# Substitutions in an antibody Fv against a SpoVT-AbrB domain-containing protein

The starting design was an antibody Fv modelled against a SpoVT-AbrB domain-containing protein from Pseudoalteromonas. Every structure and binding outcome described here was computed, and none was measured.

Target sequence: MFFKTTVWSSGKPNNITGAGFGIRIPKEIKENIFSEQWGHVLIKTNNHSFKVDITPGFWNKCNELRNPQIGLWLIENKLNHWKSGFPSEVGVEYLGSQDFKLTTI

Starting design: VH: QVQLVQSGAEVKKPGASVKVSCKASGYTEGDYATSWVRQAPGQGIEWMGWIFLNIGYQNYAQKVQGRVTMTTDRSTSTAYMDLRSLRSDDTAVYYCARDTFKRTPNIMFIFNMDVWGQGTTVTVSS VL: DVVMTQSPLSLPVTLGQPASISCRSSQSLLLKFGINFLNWFQQRPGQSPRRLIYKGSKRDSGVPDRFSGSGSGTDFTLKISRVEAEDVGFYYCMQNFVRPITFGGGTKVEIK

In silico complex, binder last:
């Protein structure tokens, strides 16, 4: 299963460390795939695998996975800059269990 | 009507390559995922991989990894599967299959294979 | 890889009688809210496969209502309420939950 996400950033993200970056999970993906019993997900790239914690805010307010390692991957792929109103896009593949793979699109 | 028309049958020697085409018609617009499968004589169906038309994302089955390249040509609505270093056990009917056209703000591919090509027989013999 | 196991491998049936084909997956194909990533295909002699059922139980467009899918999680069934001569061929289950996409070994339906 594959879906598109958009990049999220805080008001002042760090373009060196990746802090203040994340991806927005579509509502239909969150409702159909994610479990409230998950404390985290495992995010994979071509070169890395890292844990991203799921906070109560993910369920209650924002559909965002936030982590500096996501931010670093975005920086490596030049996805950390975009025109206002046109956020960068990230492809995501669901791998089963709590595992997801990021890809450029 | 959505149709997938594949290229004709091919006879190859071991070590050669084959490139099978899959042309879509009856589609108006949109993003397409193409899956490639094969069926050896008297055997079941084996998935070979998939490619997305506009996303540039592909994934290959481990058994054919390193020997297969899947590409697309949006201008002709055609997908291609190139299988190299052919062996006798690559003898099969090769099918392309695609999802029906679907538009959402967030594309969610559930790989359905609801439209199939007619098949392309590839025979690998010395 | 998710292993898909079909039974029976061969199913001789009498015209007008029901037929039932079983498919078992090595792991659950059930997603939250009752979505099963299980599909059924028919392959008539000399033809390419045709999808009959998706999401475990949803009939595809143009598929006769004598075909029905049931089951959930790891155990699934395709039923033909009254077999017709045109139903001869092979039937496959397929999981589309995770890659690699995998098919059952097939069930040959033939008229006795």
């Amino acid at each position: 299963m594959f879906f598109k996400t958009t990049v999220w950033s805080s008001g002042k993200p760090n373009n060196i460390t990746g802090a203040g970056f994340g991806i927005r999970i579509p509502k239909e993906i969150k409702e159909n795939i994610f479990s409230e019993q998950w404390g985290h997900v495992l995010i994979k790239t071509n070169n890395h695998s890292f844990k991203v914690d799921i906070t109560p805010g993910f369920w209650n307010k924002c559909n965002e996975l936030r982590n500096p390692q996501i931010g670093l991957w975005l920086i490596e792929n030049k996805l950390n800059h975009w025109k206002s109103g046109f956020p960068s896009e990230v492809g995501v593949e669901y791998l089963g269990s709590q595992d997801f793979k990021l890809t450029t699109i | 009507q959505v149709q997938l028309v594949q290229s004709g049958a091919e006879v190859k020697k071991p070590g050669a390559s084959v490139k099978v085409s899959c042309k879509a018609s009856g589609y108006t617009e949109g993003d397409y995922a193409t899956s490639w499968v094969r069926q050896a004589p008297g055997q079941g169906i084996e998935w070979m991989g998939w490619i997305f038309l506009n996303i540039g994302y592909q994934n290959y089955a481990q058994k054919v990894q390193g020997r297969v390249t899947m590409t697309t040509d949006r201008s002709t609505s055609t997908a291609y599967m190139d299988l190299r270093s052919l062996r006798s056990d690559d003898t099969a009917v090769y099918y392309c299959a695609r999802d029906t056209f679907k538009r959402t703000p967030n594309i969610m591919f559930i790989f359905n294979m609801d439209v199939w090509g007619q098949g392309t027989t590839v025979t690998v013999s010395s | 890889d998710v292993v898909m196991t079909q039974s029976p491998l061969s199913l001789p049936v009498t015209l007008g009688q029901p037929a039932s084909i079983s498919c078992r997956s090595s792991q659950s194909l059930l997603l939250k809210f009752g979505i099963n990533f299980l599909n059924w295909f028919q392959q008539r002699p000399g033809q390419s496969p045709r999808r009959l059922i998706y999401k475990g139980s949803k009939r595809d467009s143009g598929v006769p209502d004598r075909f029905s899918g049931s089951g959930s999680g790891t155990d699934f069934t395709l039923k033909i309420s009254r077999v017709e001569a045109e139903d001869v061929g092979f039937y496959y289950c397929m999981q589309n939950f995770v890659r690699p996409i995998t098919f059952g070994g097939g069930t040959k339906v033939e008229i006795k």

Numbering runs sequentially along each chain. Antibody residues are marked VH or VL, and unmarked residues belong to the target.

CDR-H3 lay along the target's first strand, with VH Ile107 and VH Phe109 making backbone hydrogen bonds to Lys4 and Phe2. CDR-H2 also covered Phe2, CDR-L1 rested against helical Asn32 and Ile33, and CDR-L3 met the strand from Glu93 to Leu95. Each round modified the parent sequence, meaning the best design up to that point.

## Round 1: VH Y57R

VH Tyr57 packed against Phe2 and Thr103 and hydrogen-bonded to Glu93. With arginine there, computed binding went down sharply.

The model could not place the antibody confidently. Arginine might have paired with Glu93, but its flexible, charged side chain was probably a poor replacement for a ring beside Phe2.

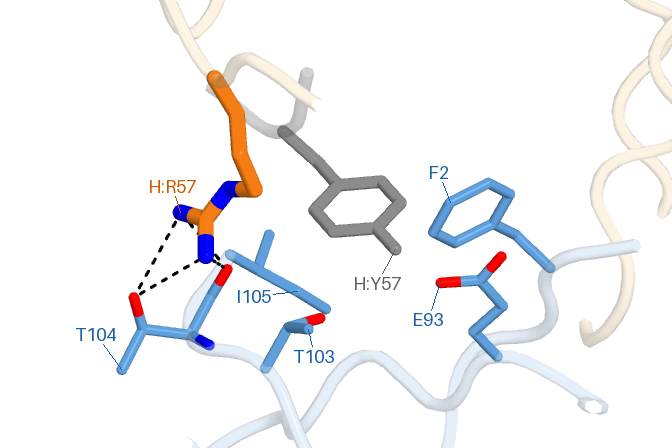
VH Y57R near Phe2, Glu93 and Thr103, with the old side chain gray, the new one orange and target residues blue. Each close-up shows one of several predicted models, with close polar atoms joined by dashes; only those that persist from model to model count as bonds in the text.

## Round 2: VH I55L, VL K32N and VL V98A

VH Ile55 touched Phe2 and Ile105, and VL Val98 touched Leu95. VL Lys32 lay against Asn32 and hydrogen-bonded to the Phe34 backbone. Changing all three was computed to be unfavorable.

No reliable pose emerged, so the loss could not be traced to one substitution.

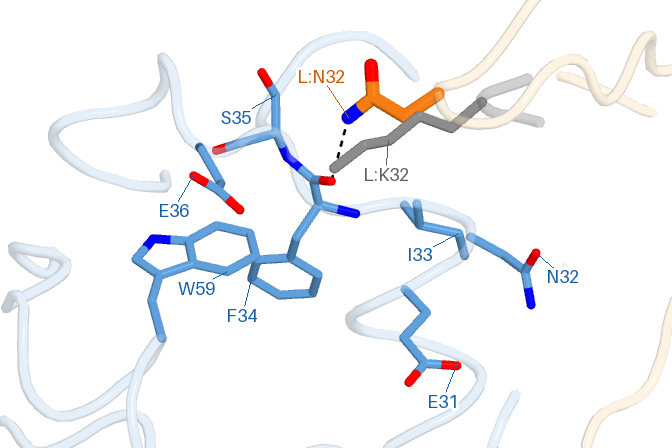
VL K32N beside target residues Glu31 through Glu36.

## Round 3: VH F52V, VH Y57R and VL F97H

VH Phe52 and VH Tyr57 both contacted Phe2, while VL Phe97 packed against Tyr94. The variant was much less likely to bind, by the model.

Its placement was uncertain. Y57R had been damaging alone, so this result said little about the other two substitutions.

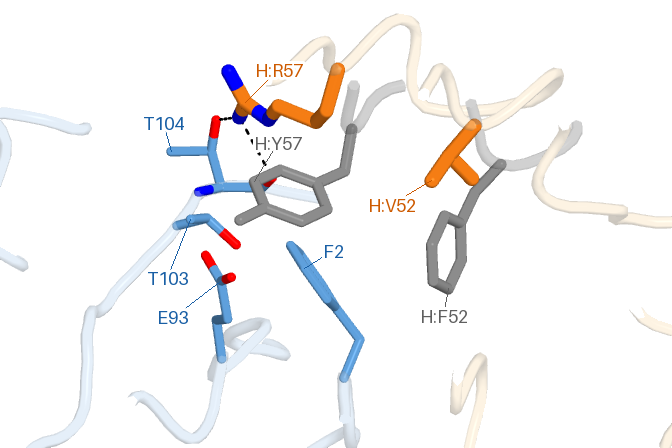
VH Y57R and VH F52V with Phe2, Glu93 and Thr103.

## Round 4: VL V98A

This substitution shortened VL Val98, which rested on Leu95. Computed binding went up, and the variant became the parent sequence.

Alanine only grazed Leu95 and Gly96, and the antibody shifted. VH Tyr57 gained packing on Glu93 and Lys101, and the VH Gln58 backbone hydrogen-bonded to Lys101. CDR-H3 lost some contacts, including the backbone bond from VH Phe109 to Phe2. Removing valine's branches may have let the Fv settle differently. The round 2 loss thus probably involved its other substitutions.

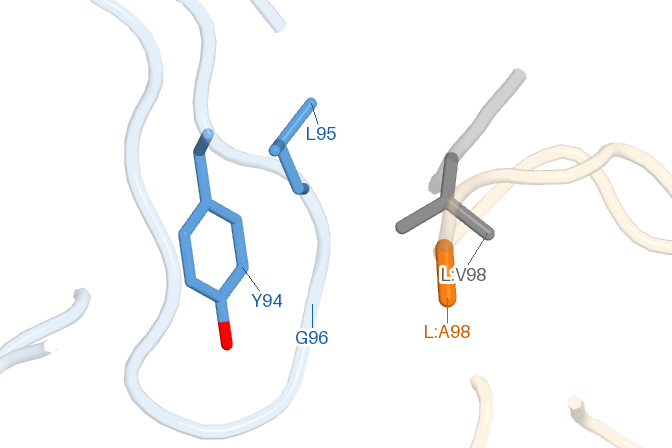
VL V98A next to Tyr94, Leu95 and Gly96.

## Round 5: VH I55T, VH F109R and VL F97L

In the new parent sequence, VH Ile55 just brushed Phe2 and Ile105, VH Phe109 contacted Met1, and VL Phe97 contacted Tyr94. The modelled interaction got far weaker with these replaced.

There was no dependable pose to inspect. Placing a charge near nonpolar Met1 was a plausible cause, though not an isolated one.

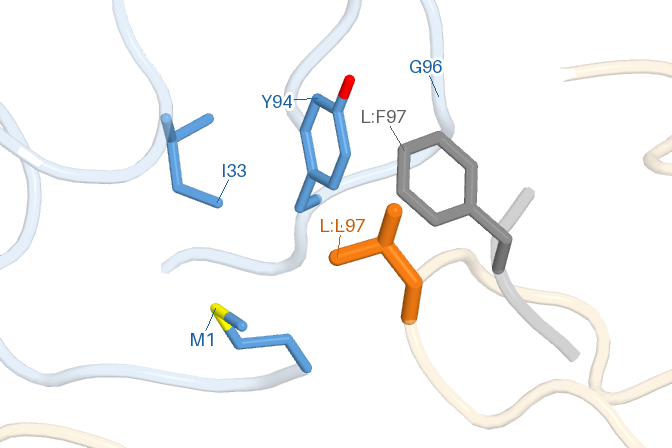
VL F97L among Met1, Ile33, Tyr94 and Gly96.

## Round 6: VL L31Y, VL F97L and VL R99T

VL Leu31 touched Met1 and Ile33, and VL Phe97 touched Tyr94. VL Arg99 formed a salt bridge with Glu93 and met Leu95 through packing and a backbone bond. The combination was computed to be favorable, and all three substitutions were carried forward.

The pose moved again. VL Tyr31 spanned Met1, Glu28, Asn32 and Ile33 and hydrogen-bonded to Glu28. VL Leu97 kept the Tyr94 contact and added a backbone bond to Met1. VL Thr99 hydrogen-bonded to Glu93 and the Tyr94 backbone. VH Asn59 and VL Gln27 also gained hydrogen bonds, while several earlier VH contacts disappeared. The new polar contacts may have outweighed the lost salt bridge, but no single substitution could be credited.

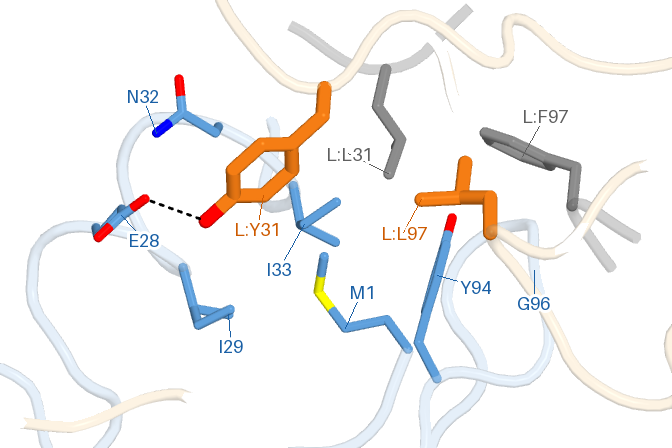
VL L31Y and VL F97L with Met1, Glu28, Asn32, Ile33 and Tyr94.

## Round 7: VL Y31G

VL Tyr31, with its broad packing and its bond to Glu28, was reduced to glycine. Computed binding fell.

Only a faint contact with Asn32 remained at that position. Small gains by other residues apparently could not replace the ring.

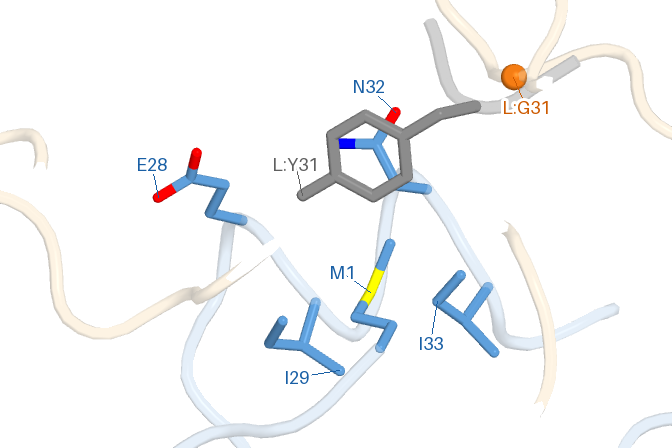
VL Y31G facing Met1, Glu28, Asn32 and Ile33.

## Round 8: VL Y31M

Methionine replaced the same tyrosine between Met1 and the helix. The modelled interaction got weaker.

VL Met31 still packed against Met1, Asn32 and Ile33 but missed Glu28, suggesting that hydrophobic bulk alone was insufficient.

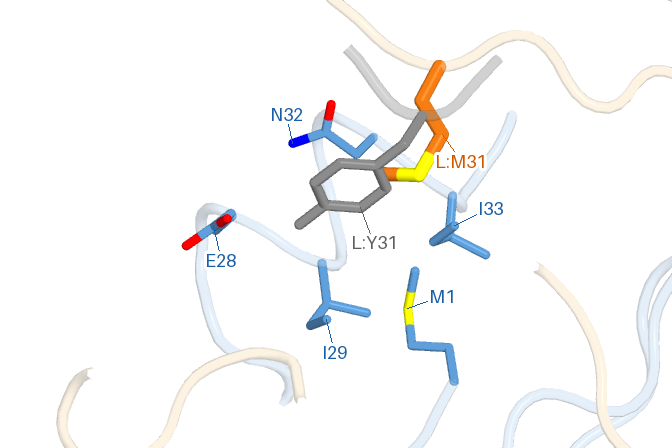
VL Y31M with Met1, Glu28, Asn32 and Ile33.

## Round 9: VL Y31R

Here VL Tyr31, the hydrogen-bond partner of Glu28, became positively charged. By the model, this design was less likely to bind.

The arginine formed no salt bridge with Glu28 and bonded to Tyr94 instead, while VL Gln27 lost its own bond to Tyr94. VL Arg31 kept Asn32 and Ile33 but left Met1, which probably added to the cost.

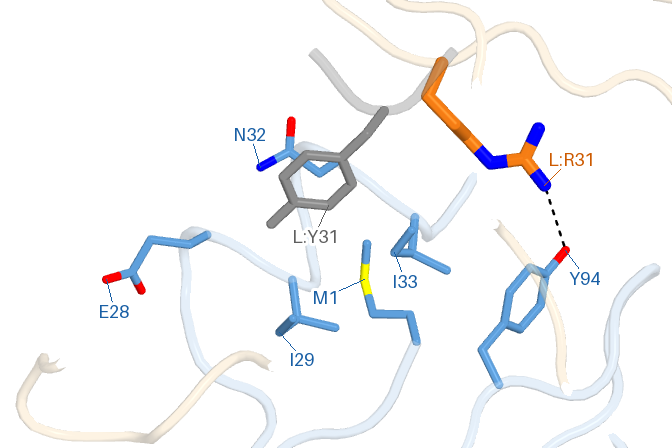
VL Y31R near Met1, Glu28, Asn32, Ile33 and Tyr94.

## Round 10: VL Y31H

Histidine put a smaller ring where VL Tyr31 had reached from Met1 to Glu28. The substitution was computed to be strongly unfavorable.

VL His31 packed on Asn32 and Ile33 and bonded to the Asn32 backbone, but reached neither Met1 nor Glu28. The contacts did not explain why it fared worse than glycine.

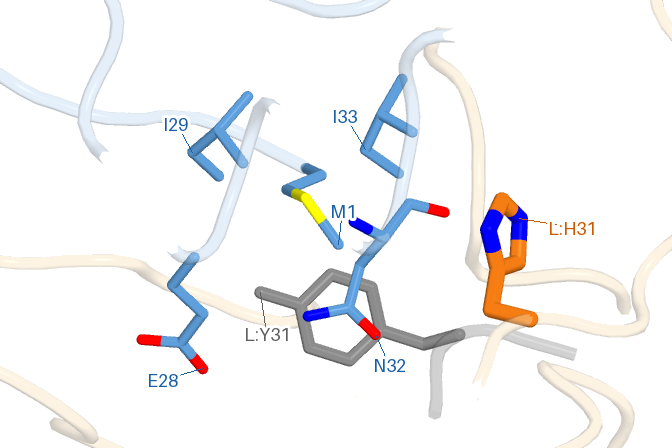
VL Y31H alongside Met1, Glu28, Asn32 and Ile33.

## Round 11: VH Y57D, VL Y31M and VL L97G

VH Tyr57 contacted Phe2, Thr103 and Glu93, VL Tyr31 covered Met1 and the helix, and VL Leu97 engaged Met1 and Tyr94. Computed binding dropped steeply.

The model found no convincing arrangement. Y31M was already unfavorable alone. Aspartate may also have repelled Glu93, and glycine offered no side chain for Tyr94.

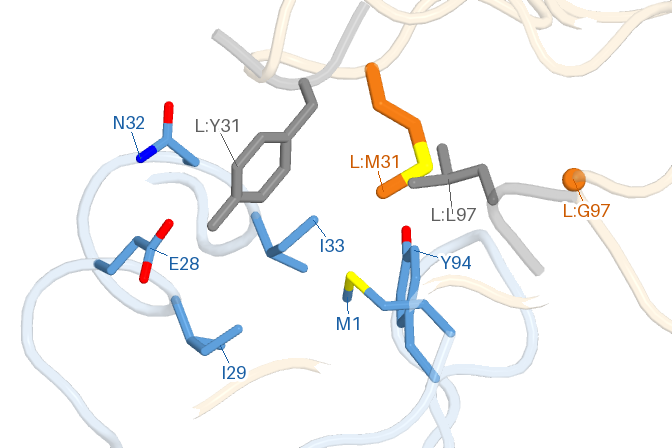
VL Y31M and VL L97G with Met1, Glu28, Ile33 and Tyr94.

## Round 12: VL Y31N

Asparagine, short and polar, took over from VL Tyr31 opposite Met1 and the helix. The modelled interaction weakened.

VL Asn31 packed on and hydrogen-bonded to Asn32 alone. A hydrogen bond there seemed no substitute for tyrosine's reach.

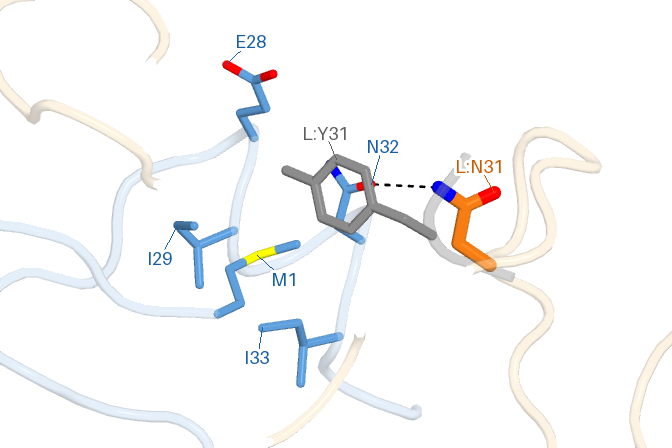
VL Y31N opposite Met1, Glu28, Asn32 and Ile33.

## Round 13: VL K32Y

VL Lys32, which packed against Asn32, became tyrosine. Computed binding went down.

The new residue touched and hydrogen-bonded to both Glu28 and Asn32, so its contacts did not account for the decline. Losing a positive charge near Glu28 was one possible explanation.

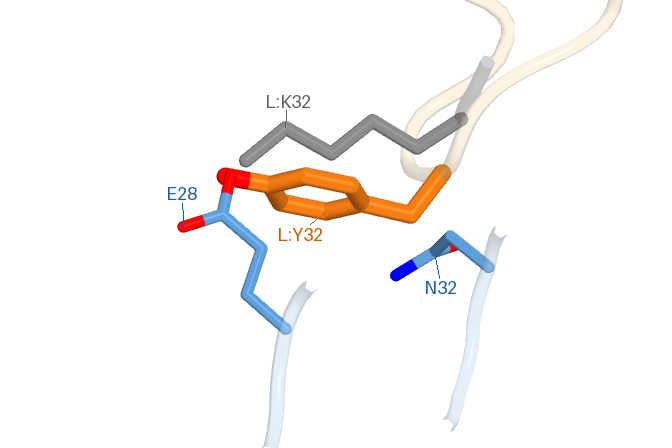
VL K32Y with Glu28 and Asn32.

## Round 14: VH Y57H

VH Tyr57 still packed on Phe2 and Thr103 and bonded to Glu93. With histidine, the modelled interaction got stronger, making this the new parent sequence.

VH His57 retained the packing without the Glu93 bond. In CDR-H3, VH Met108, VH Phe109 and VH Ile110 gained contacts with Ile29, Lys4 and Met1, respectively, though VH Asn106 left Pro26 and VH Asn59 lost its bond to Lys101. Together with the arginine result, this suggested that a ring mattered more here than a polar link to Glu93.

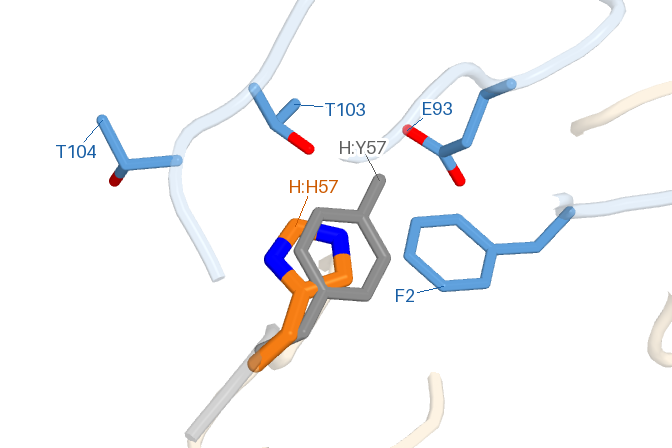
VH Y57H beside Phe2, Glu93 and Thr103.

## Round 15: VH I55R, VH F109Y and VL Y31A

VH Ile55 touched Ile105, and VL Tyr31 covered Met1 and the helix. VH Phe109 packed on Phe2 and Lys4 and made a backbone bond to Phe2. Replacing them made the design far less likely to bind, by the model.

VH Arg55 brought a positive charge close to Lys4, and VL Ala31 scarcely reached Asn32. VH Tyr109 kept only the Phe2 contacts, and VL Lys32 lost a salt bridge with Glu28. Repulsion and lost packing may both have contributed.

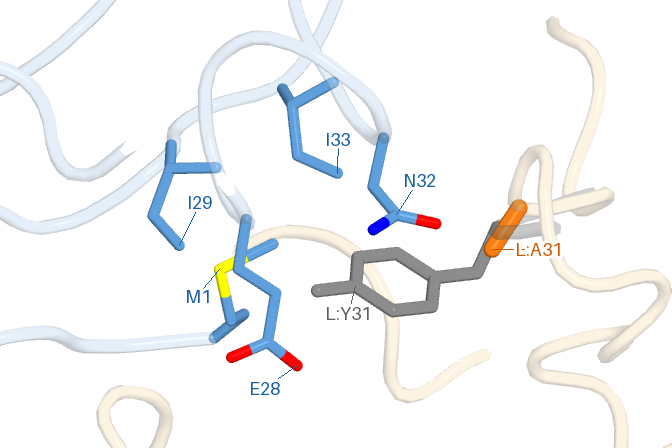
VL Y31A with Met1, Glu28, Asn32 and Ile33.

## Round 16: VH F109R, VL L30I and VL F37G

VH Phe109 engaged Phe2 and Lys4, whereas VL Leu30 and VL Phe37 only skimmed Asn32 and Met1, respectively. Computed binding went down substantially.

VH Arg109 held on to Phe2 but no longer packed on Lys4. VL Ile30 remained peripheral, VL Gly37 made no consistent contact, and VL Tyr31 lost Asn32. The arginine may have suited Lys4 poorly, or glycine may have loosened CDR-L1, but these effects were not separated.

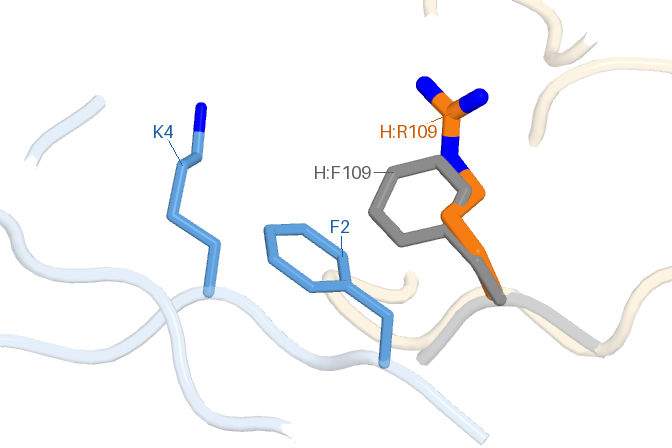
VH F109R next to Phe2 and Lys4.

## The final design and what the target favors

The best design came from round 14 and carried VH Y57H with VL L31Y, F97L, V98A and R99T. Its computed binding was far above that of the starting design, and its interface was predicted with confidence.

Final design: VH: QVQLVQSGAEVKKPGASVKVSCKASGYTEGDYATSWVRQAPGQGIEWMGWIFLNIGHQNYAQKVQGRVTMTTDRSTSTAYMDLRSLRSDDTAVYYCARDTFKRTPNIMFIFNMDVWGQGTTVTVSS VL: DVVMTQSPLSLPVTLGQPASISCRSSQSLLYKFGINFLNWFQQRPGQSPRRLIYKGSKRDSGVPDRFSGSGSGTDFTLKISRVEAEDVGFYYCMQNLATPITFGGGTKVEIK

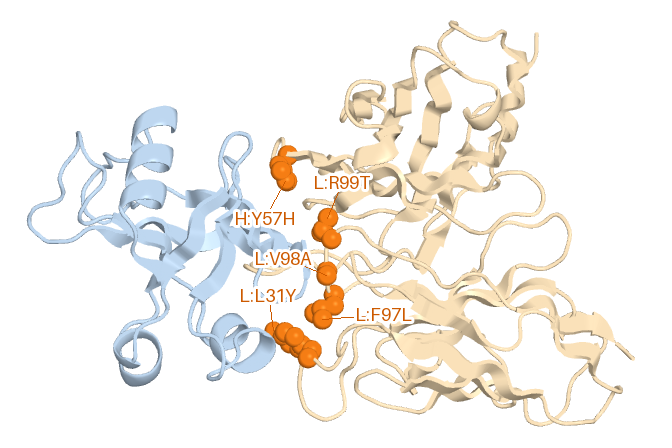
The final complex, with the target pale blue, the antibody pale orange and side chains that differ from the start as orange spheres.

The predictions favored hydrophobic and aromatic cover around Met1 and Phe2, supplied by VH Phe52 and VH residues 108 to 111, with CDR-H3 backbone bonds to Phe2 and Lys4. VH position 57 did best with a compact ring. At VL position 31, tyrosine beat every alternative tried, probably because it alone both packed against Met1 and hydrogen-bonded to Glu28.

Along Glu93 to Leu95, the model preferred a small alanine at VL position 98, flanked by VL Leu97 and VL Thr99, although those two were favored only as part of a combination. Neutral hydrogen-bond partners, VH Asn59 and VL Thr99, served Glu93.

The predictions argued against arginine at VH position 57, replacing VL Tyr31, and exchanging VL Lys32 for tyrosine. Less directly, they discouraged positive charge near Lys4 at VH positions 55 and 109.